User: Which surface of glycine cleavage system H protein does this nanobody cover?

Target: MQKDLLYSKSHEWARVEDEIAVVGITDFAQEQLGDITFVELPAVGDTVEAGREMGSVESVKAASELYSPVSGEVIEVNEELENAPEKVNSDPYGEGWLIRVRLTDEPAGLLSPEEYEELAKAEH

Starting nanobody: QVQLVESGGGLVQPGGRLRLSCAASGFPFIVAKRQWYRQSPGTERELVAAINTILGVTDYGDSVKGRFTISRDNAKTTVYLEMNSLKPEDTATYYCSARRLGEEYWGRGTQVTVSS

Structure prediction before any mutation:
């Protein structure tokens, strides 16, 4: 668990610095999904909305939707995941990042690290 | 052949309860996103409840929040919709669905009628 992040109930994290948020999935989510084989991300220039589906992730055992924790415009996507989706498993908070978003609103309704830890433990 | 089969529908009085089941078969992998929709004549289908069967995340339509509960039994590849405090407005055909990578699979539906 990373202490400088905010978390969604659907297991995405956001690192917010000024008007930019970096988004990924949590260590809990990647463990539950298993070995990631494919990610489908929005394109640069797309709009994402907090709590709305923005893409999907596929593992050897399952497929699951991705939801944006924040609202704004996508300004960068992690293109390394096209060839190396396993980075989501090995470094979910670093090299496994998914998108960068220029925020249109301050993030709201997200969980603190402590709140997220309680949520993840209860769902396990 | 992939199949979703709903069961448990029927006629019930206002204030009553029903439990719907949706059994999945023929899928070569786990489809995590499972949903219940409903449709009354002359209306569009509306989302009732959703569950991610891997991550445990649930969501509910505003009109059923607090009254309906979605759950899963992964050993049986089945999801359930527990419906309590039923109202005449809940009368509809209930459909289960499964969604993977933009593909949506649908059951044939089960009728729920709440008569006053």
């Amino acid at each position: 668990m990373q202490k400088d992040l905010l978390y969604s109930k659907s297991h995405e994290w956001a690192r917010v610095e000024d008007e930019i948020a970096v988004v990924g999935i949590t260590d809990f989510a990647q463990e539950q999904l298993g070995d990631i084989t494919f990610v489908e991300l929005p394109a640069v220039g797309d709009t994402v909305e907090a709590g709305r589906e923005m893409g999907s992730v596929e593992s050897v055992k399952a497929a699951s939707e991705l939801y944006s924790p924040v609202s704004g415009e996508v300004i960068e996507v992690n293109e390394e995941l096209e060839n190396a989706p396993e980075k989501v498993n090995s470094d979910p908070y670093g090299e496994g990042w998914l998108i960068r978003v220029r925020l249109t609103d301050e993030p709201a309704g997200l969980l603190s690290p402590e709140e997220y830890e309680e949520l993840a433990k209860a769902e396990h | 052949q992939v199949q979703l089969v709903e069961s448990g529908g029927g006629l019930v009085q206002p204030g009553g309860r029903l439990r719907l089941s949706c059994a999945a078969s023929g899928f070569p992998f786990i489809v995590a996103k499972r949903q219940w929709y409903r449709q009354s004549p002359g209306t569009e289908r509306e989302l009732v409840a959703a569950i991610n069967t891997i991550l445990g995340v649930t969501d509910y339509g505003d009109s059923v929040k607090g009254r309906f509960t979605i759950s899963r039994d992964n050993a049986k590849t089945t999801v359930y919709l527990e419906m309590n405090s039923l109202k005449p407005e809940d009368t509809a055909t209930y459909y289960c669905s499964a969604r993977r990578l933009g593909e949506e699979y649908w059951g044939r539906g089960t009728q729920v009628t709440v008569s006053s």

Advisor: It covers the target's Lys61 to Glu65 stretch, mostly strand, the nearby acidic Glu53 and Glu58, and a patch formed by His11 and helix residues Ala29, Gln32 and Leu33. Numbering runs sequentially along each chain. The complexes are computed models, so every structure and outcome here is a prediction, not a measurement.

User: What does R100L do in CDR3?

Advisor: Binder Arg100 forms a salt bridge with target Glu58. The mutation is predicted to stabilize the complex, so this mutant becomes the parent, the design that further mutations build on. Leu100 only grazes target Ala63, but binder Ile30 and Ala32 gain backbone hydrogen bonds to that residue, and Ala32 settles against target Ser64. Removing arginine may let CDR1 pair more closely with the strand.

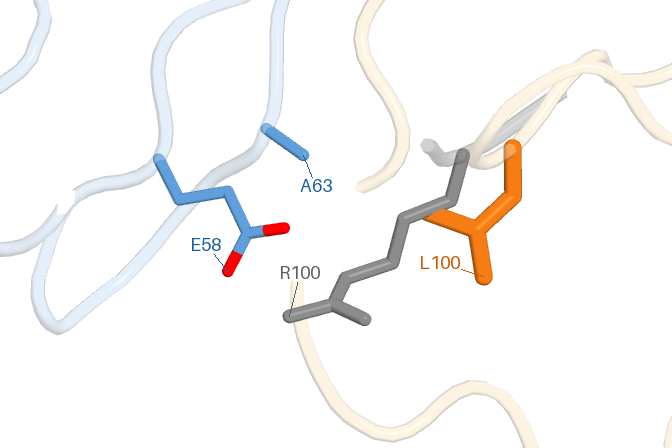
R100L, with the old side chain gray, the new one orange, and target Glu58 and Ala63 blue. Dashes in these pictures mark polar contacts in a single prediction; the text counts only contacts that most of the models share.

User: And F29D/N52S/L100M?

Advisor: Binder Phe29 rests on target Glu58 and Lys61 to Ala63, Asn52 hydrogen-bonds to target Ser64, and Leu100 brushes target Ala63. The mutant comes out far behind in the prediction, with no reliable binding arrangement. Aspartate near Glu58 may be repelled, but the three effects cannot be separated.

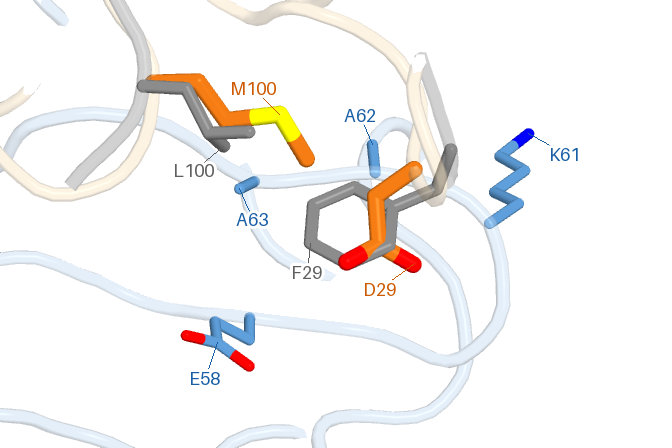
F29D/L100M overlaid on the parent's pose, with target Glu58 and Lys61 to Ala63.

User: What about R99H?

Advisor: Binder Arg99 makes a salt bridge with target Glu53. Histidine is predicted to be tolerated, without a gain, so the parent stays. His99 lies against target Glu65 instead, which perhaps offsets the lost charge pair.

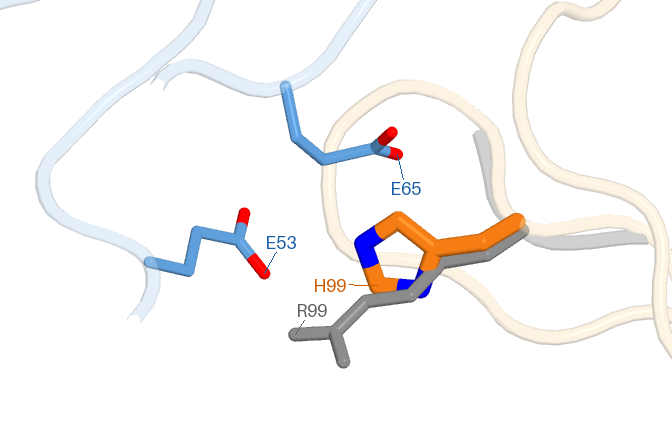
R99H beside target Glu53 and Glu65.

User: How does F29T/N52S/L55S fare?

Advisor: Binder Phe29 and Asn52 contact the strand region, while Leu55 in CDR2 sits against target His11, Ala29 and Gln32. This mutant is expected to be a much weaker binder, and the model cannot place it with confidence. Three smaller, polar side chains probably give up too much packing, though none can be blamed alone.

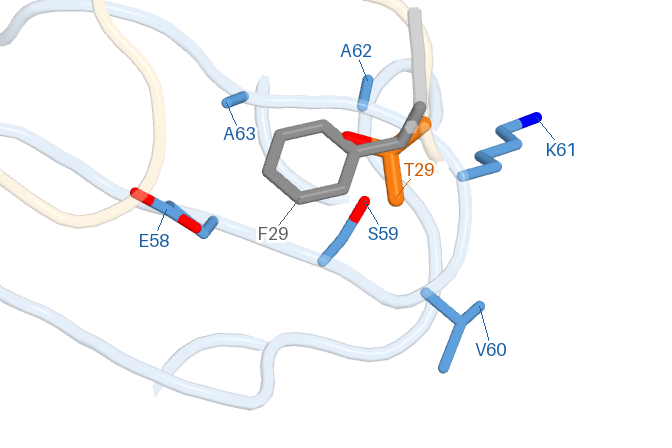
F29T with target Glu58 through Ala63.

User: What happens with A32L/L55V?

Advisor: Binder Ala32 pairs its backbone with target Ala63 and touches Ser64; Leu55 covers the patch by the helix. The pair is predicted to be severely damaging, leaving no dependable pose. Leucine may crowd the strand, the shorter valine may fit the patch poorly, or both.

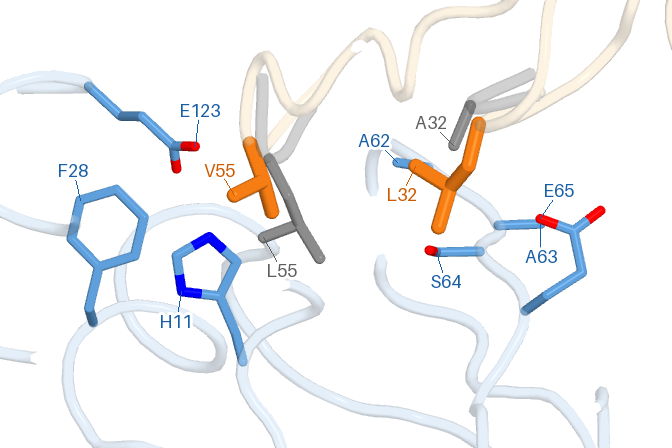
A32L/L55V overlaid on the parent's pose, with target residues including His11, Phe28, Ala63 and Ser64.

User: And I54Y?

Advisor: Binder Ile54 nestles among target Gln32, Leu33 and Ala62, between helix and strand. With tyrosine, the nanobody is far less likely to bind, by the model. No clear docking emerges, which suggests that this largely nonpolar niche cannot take a bulky ring with a polar tip.

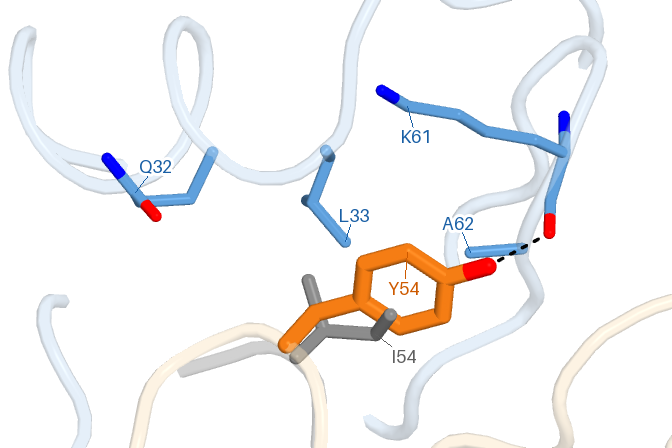
I54Y with target Gln32, Leu33, Lys61 and Ala62.

User: What does I30P do?

Advisor: Binder Ile30 makes backbone hydrogen bonds with target Lys61 and Ala63 and leans on Ala62. Proline is predicted to destabilize the complex, and the pose becomes uncertain. It lacks an amide hydrogen and restricts the backbone, so it plausibly disrupts the strand pairing.

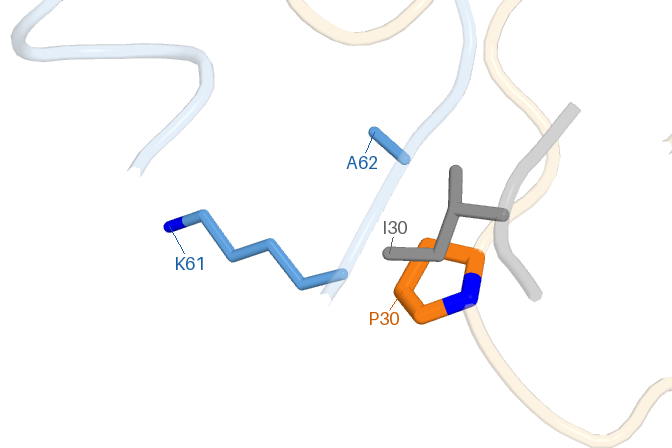
I30P next to target Lys61 and Ala62.

User: How about L100N?

Advisor: Binder Leu100 has only glancing contact with target Ala63. The mutant comes out about level in the prediction and is not kept. Asn100 finds no lasting partner. Binder Lys33 gains a salt bridge to target Glu65, and Leu55 a backbone hydrogen bond to target His11, while Phe29 leaves target Lys61 and Ala62 and Ile30 loses its Lys61 bond. Since asparagine serves about as well as leucine, the earlier gain probably owes more to losing arginine.

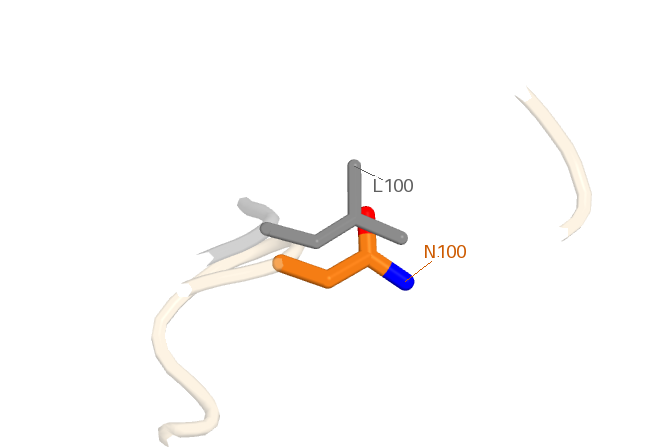
L100N, with the parent overlaid on the mutant's pose and no target residue near enough to draw.

User: What about F29P/V57N/L101I?

Advisor: Binder Phe29 covers target Glu58 and Lys61 to Ala63. Val57 skims target Lys9 to His11 and Glu123, and Leu101 skims target Glu58. This mutant is expected to be a stronger binder and becomes the parent. Pro29 keeps contact with target Lys61 and Ala62, Asn57 meets target Ser10, and Ile101 rests on target Ser56 and Ala63. Binder Lys33 trades packing on target Glu65 for a salt bridge, which Arg99 also forms. Better charge pairing may contribute, but no single mutation can take the credit.

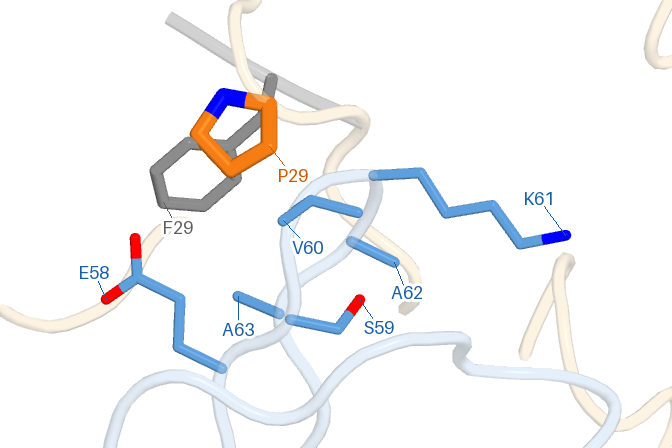
F29P alongside target Glu58 through Ala63.

User: What does R99H do in this parent?

Advisor: Binder Arg99 now has salt bridges to target Glu53 and Glu65. The mutation is again predicted to be neutral, and arginine stays. His99 hydrogen-bonds to both glutamates, and binder Leu100 gains contact with target Glu65, apparently compensating for the salt bridges.

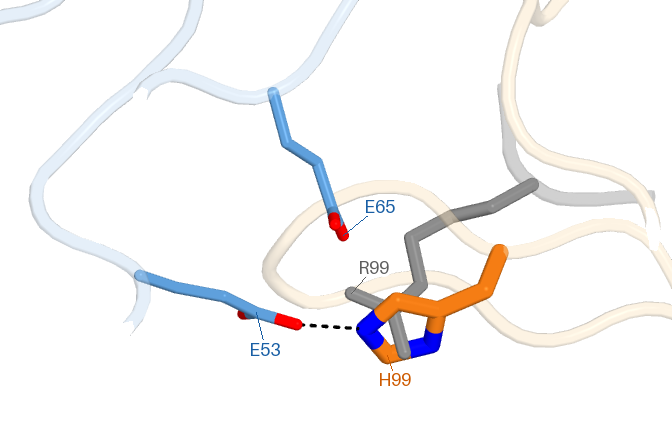
R99H with target Glu53 and Glu65.

User: And A32S/I101Y?

Advisor: Binder Ala32 pairs with target Ala63 and touches Ser64, while Ile101 lies on target Ser56 and Ala63. The mutant comes out behind in the prediction. Ser32 hydrogen-bonds to the Ala63 backbone, but the backbone-to-backbone pairing is gone, and Tyr101 merely grazes target Glu58. Either loss could account for the result.

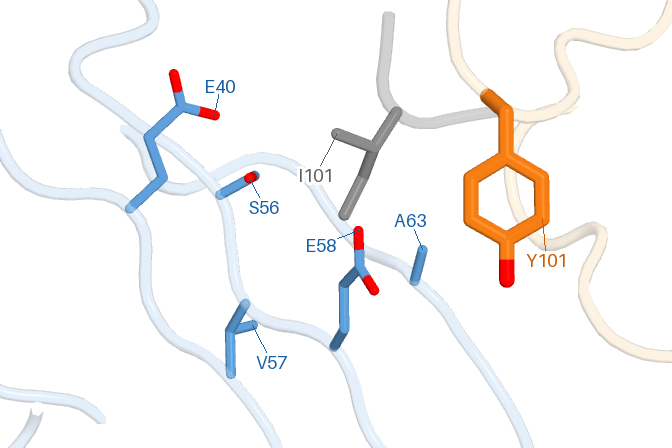
I101Y with target Glu40, Ser56 to Glu58, and Ala63.

User: How does L55T fare?

Advisor: Binder Leu55 contacts target His11, Ala29 and Gln32, with a backbone hydrogen bond to His11. Threonine is predicted to destabilize the complex greatly, and no trustworthy pose remains. The patch seems to need leucine's nonpolar reach, consistent with the mutants carrying serine or valine here.

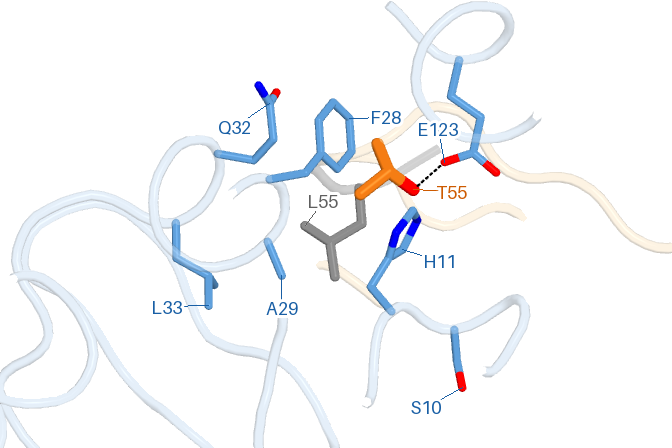
L55T amid target residues including His11, Ala29 and Gln32.

User: What happens with N52H/G56V/I101L?

Advisor: Binder Asn52 hydrogen-bonds to target Ser64, Gly56 just reaches target Glu123, and Ile101 sits on target Ser56 and Ala63. By the model, this mutant is much less likely to bind and has no settled placement. Added bulk in CDR2 might distort that loop, but the individual effects are unresolved.

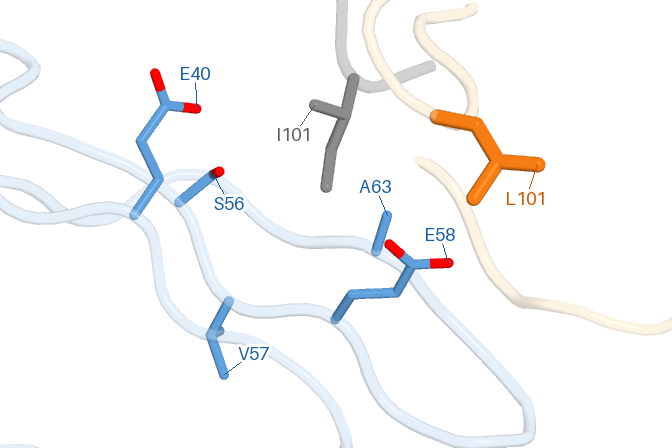
I101L overlaid on the parent's pose, with target residues including Ser56, Glu58 and Ala63.

User: What about R99K?

Advisor: Binder Arg99 pairs with target Glu53 and Glu65 and lies against the latter. Lysine is predicted to be advantageous and is carried forward. It keeps those salt bridges, while binder Leu100 gains contact with target Ser64 and Ile101 a backbone hydrogen bond to target Glu65. The smaller charged group may let CDR3 draw closer while still satisfying the acidic pair.

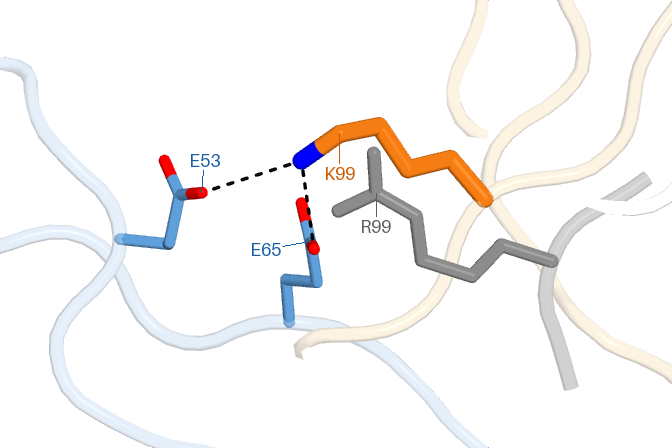
R99K near target Glu53 and Glu65.

User: And P29D?

Advisor: In this parent, binder Pro29 rests on target Glu58 and Ala62. The mutant comes out far behind in the prediction. Asp29 only brushes target Val60 and Lys61. Although binder Lys33 gains packing on target Glu65, CDR3 loosens: Leu100 leaves target Ser64, and Ile101 loses its hold on target Glu53 and Glu65. Repulsion from this acidic surface is a likely cause, and would also fit the earlier Asp29 mutant.

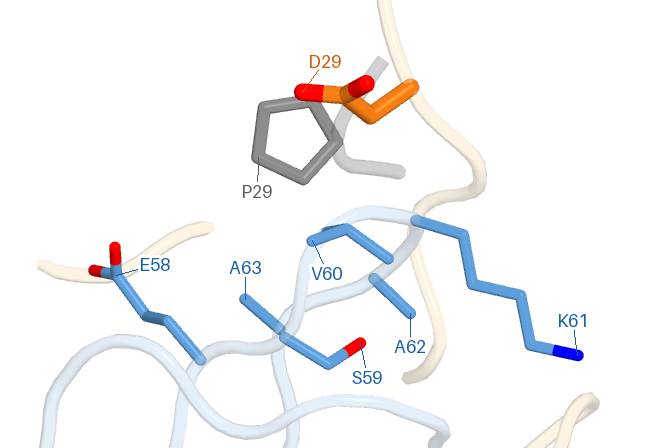
P29D with target Glu58 through Ala63.

User: What does I30Q do?

Advisor: Binder Ile30 still pairs with the backbone of target Lys61 and Ala63 and touches Ala62. The mutant is expected to be a weaker binder. Gln30 lies against Lys61 and Ala62 and keeps the Ala63 bond, but loses the one to Lys61. Isoleucine's preference for an extended backbone may help align the pairing.

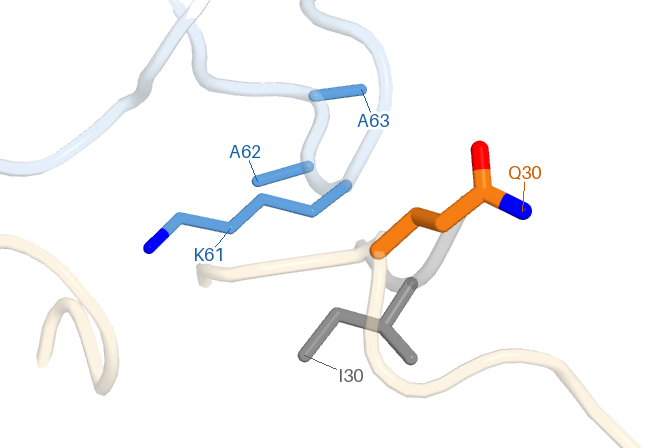
I30Q beside target Lys61, Ala62 and Ala63.

User: And I30T?

Advisor: It replaces the same isoleucine along target Lys61 to Ala63, and is predicted to be damaging. Thr30 retains only the Ala63 backbone bond, and binder Lys99 loses its salt bridge to target Glu65. Threonine is beta-branched like isoleucine, so nonpolar bulk probably matters as well as branching.

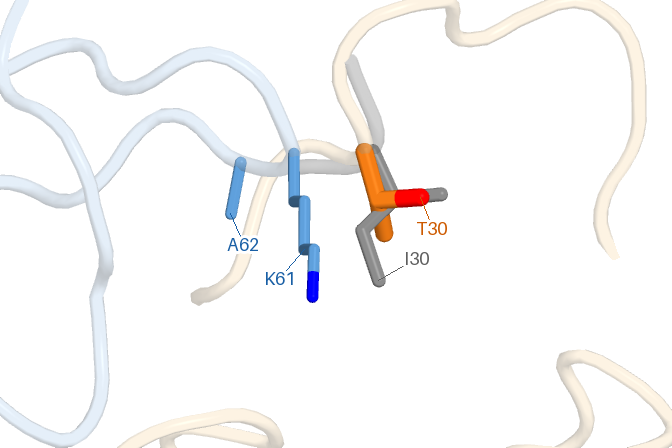
I30T beside target Lys61 and Ala62.

User: How does P29Q/K33R fare?

Advisor: Binder Pro29 touches target Glu58 and Ala62, and Lys33 hydrogen-bonds to target Tyr67. The mutant comes out ahead in the prediction and becomes the parent. Gln29 stays on Ala62 and hydrogen-bonds to the backbone of target Ser59. Arg33 keeps the Tyr67 bond and also lies against that residue, as suits a flat guanidinium group near an aromatic ring. Either mutation, or both, could supply the gain.

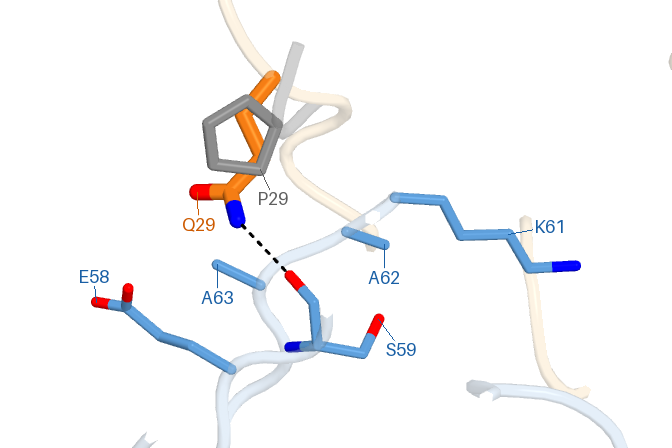
P29Q with target Glu58, Ser59 and Lys61 to Ala63.

User: Which design is best overall?

Advisor: That latest parent, which carries F29Q/K33R/V57N/R99K/R100L/L101I relative to the start. It is expected to be a far stronger binder than the starting nanobody, and its interface is modelled with confidence.

Final nanobody: QVQLVESGGGLVQPGGRLRLSCAASGFPQIVARRQWYRQSPGTERELVAAINTILGNTDYGDSVKGRFTISRDNAKTTVYLEMNSLKPEDTATYYCSAKLIGEEYWGRGTQVTVSS

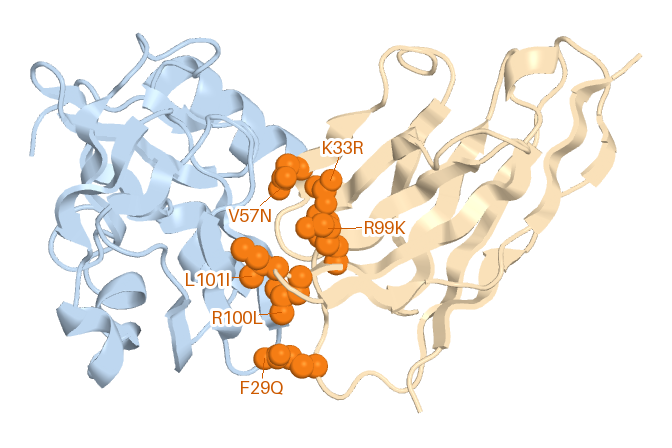
The final complex, with the target pale blue, the binder pale orange, and side chains that differ from the start as orange spheres.

User: What does this target want from a binder?

Advisor: The predictions favor a CDR1 whose backbone pairs with target Lys61 and Ala63, using nonpolar Ile30 and small Ala32. Beside them, neutral Gln29 and Arg33 are favored as a pair, reaching target Ser59 and Tyr67.

In CDR2, they favor aliphatic Ile54 and Leu55 against the target's helix and His11. Binder Asn52 bonds to target Ser64 and seems worth keeping, though it is never changed alone.

In CDR3, they favor Lys99 over arginine or histidine for target Glu53 and Glu65, and an uncharged residue over arginine at position 100. Binder Ile101, like Asn57 in CDR2, adds packing, but its support comes only from combined mutations.

The predictions argue against aspartate at binder position 29, proline or polar residues at 30, tyrosine at 54, and shorter or polar side chains at 55. Enlarging positions 32, 52 or 56 also looks risky, with less certainty.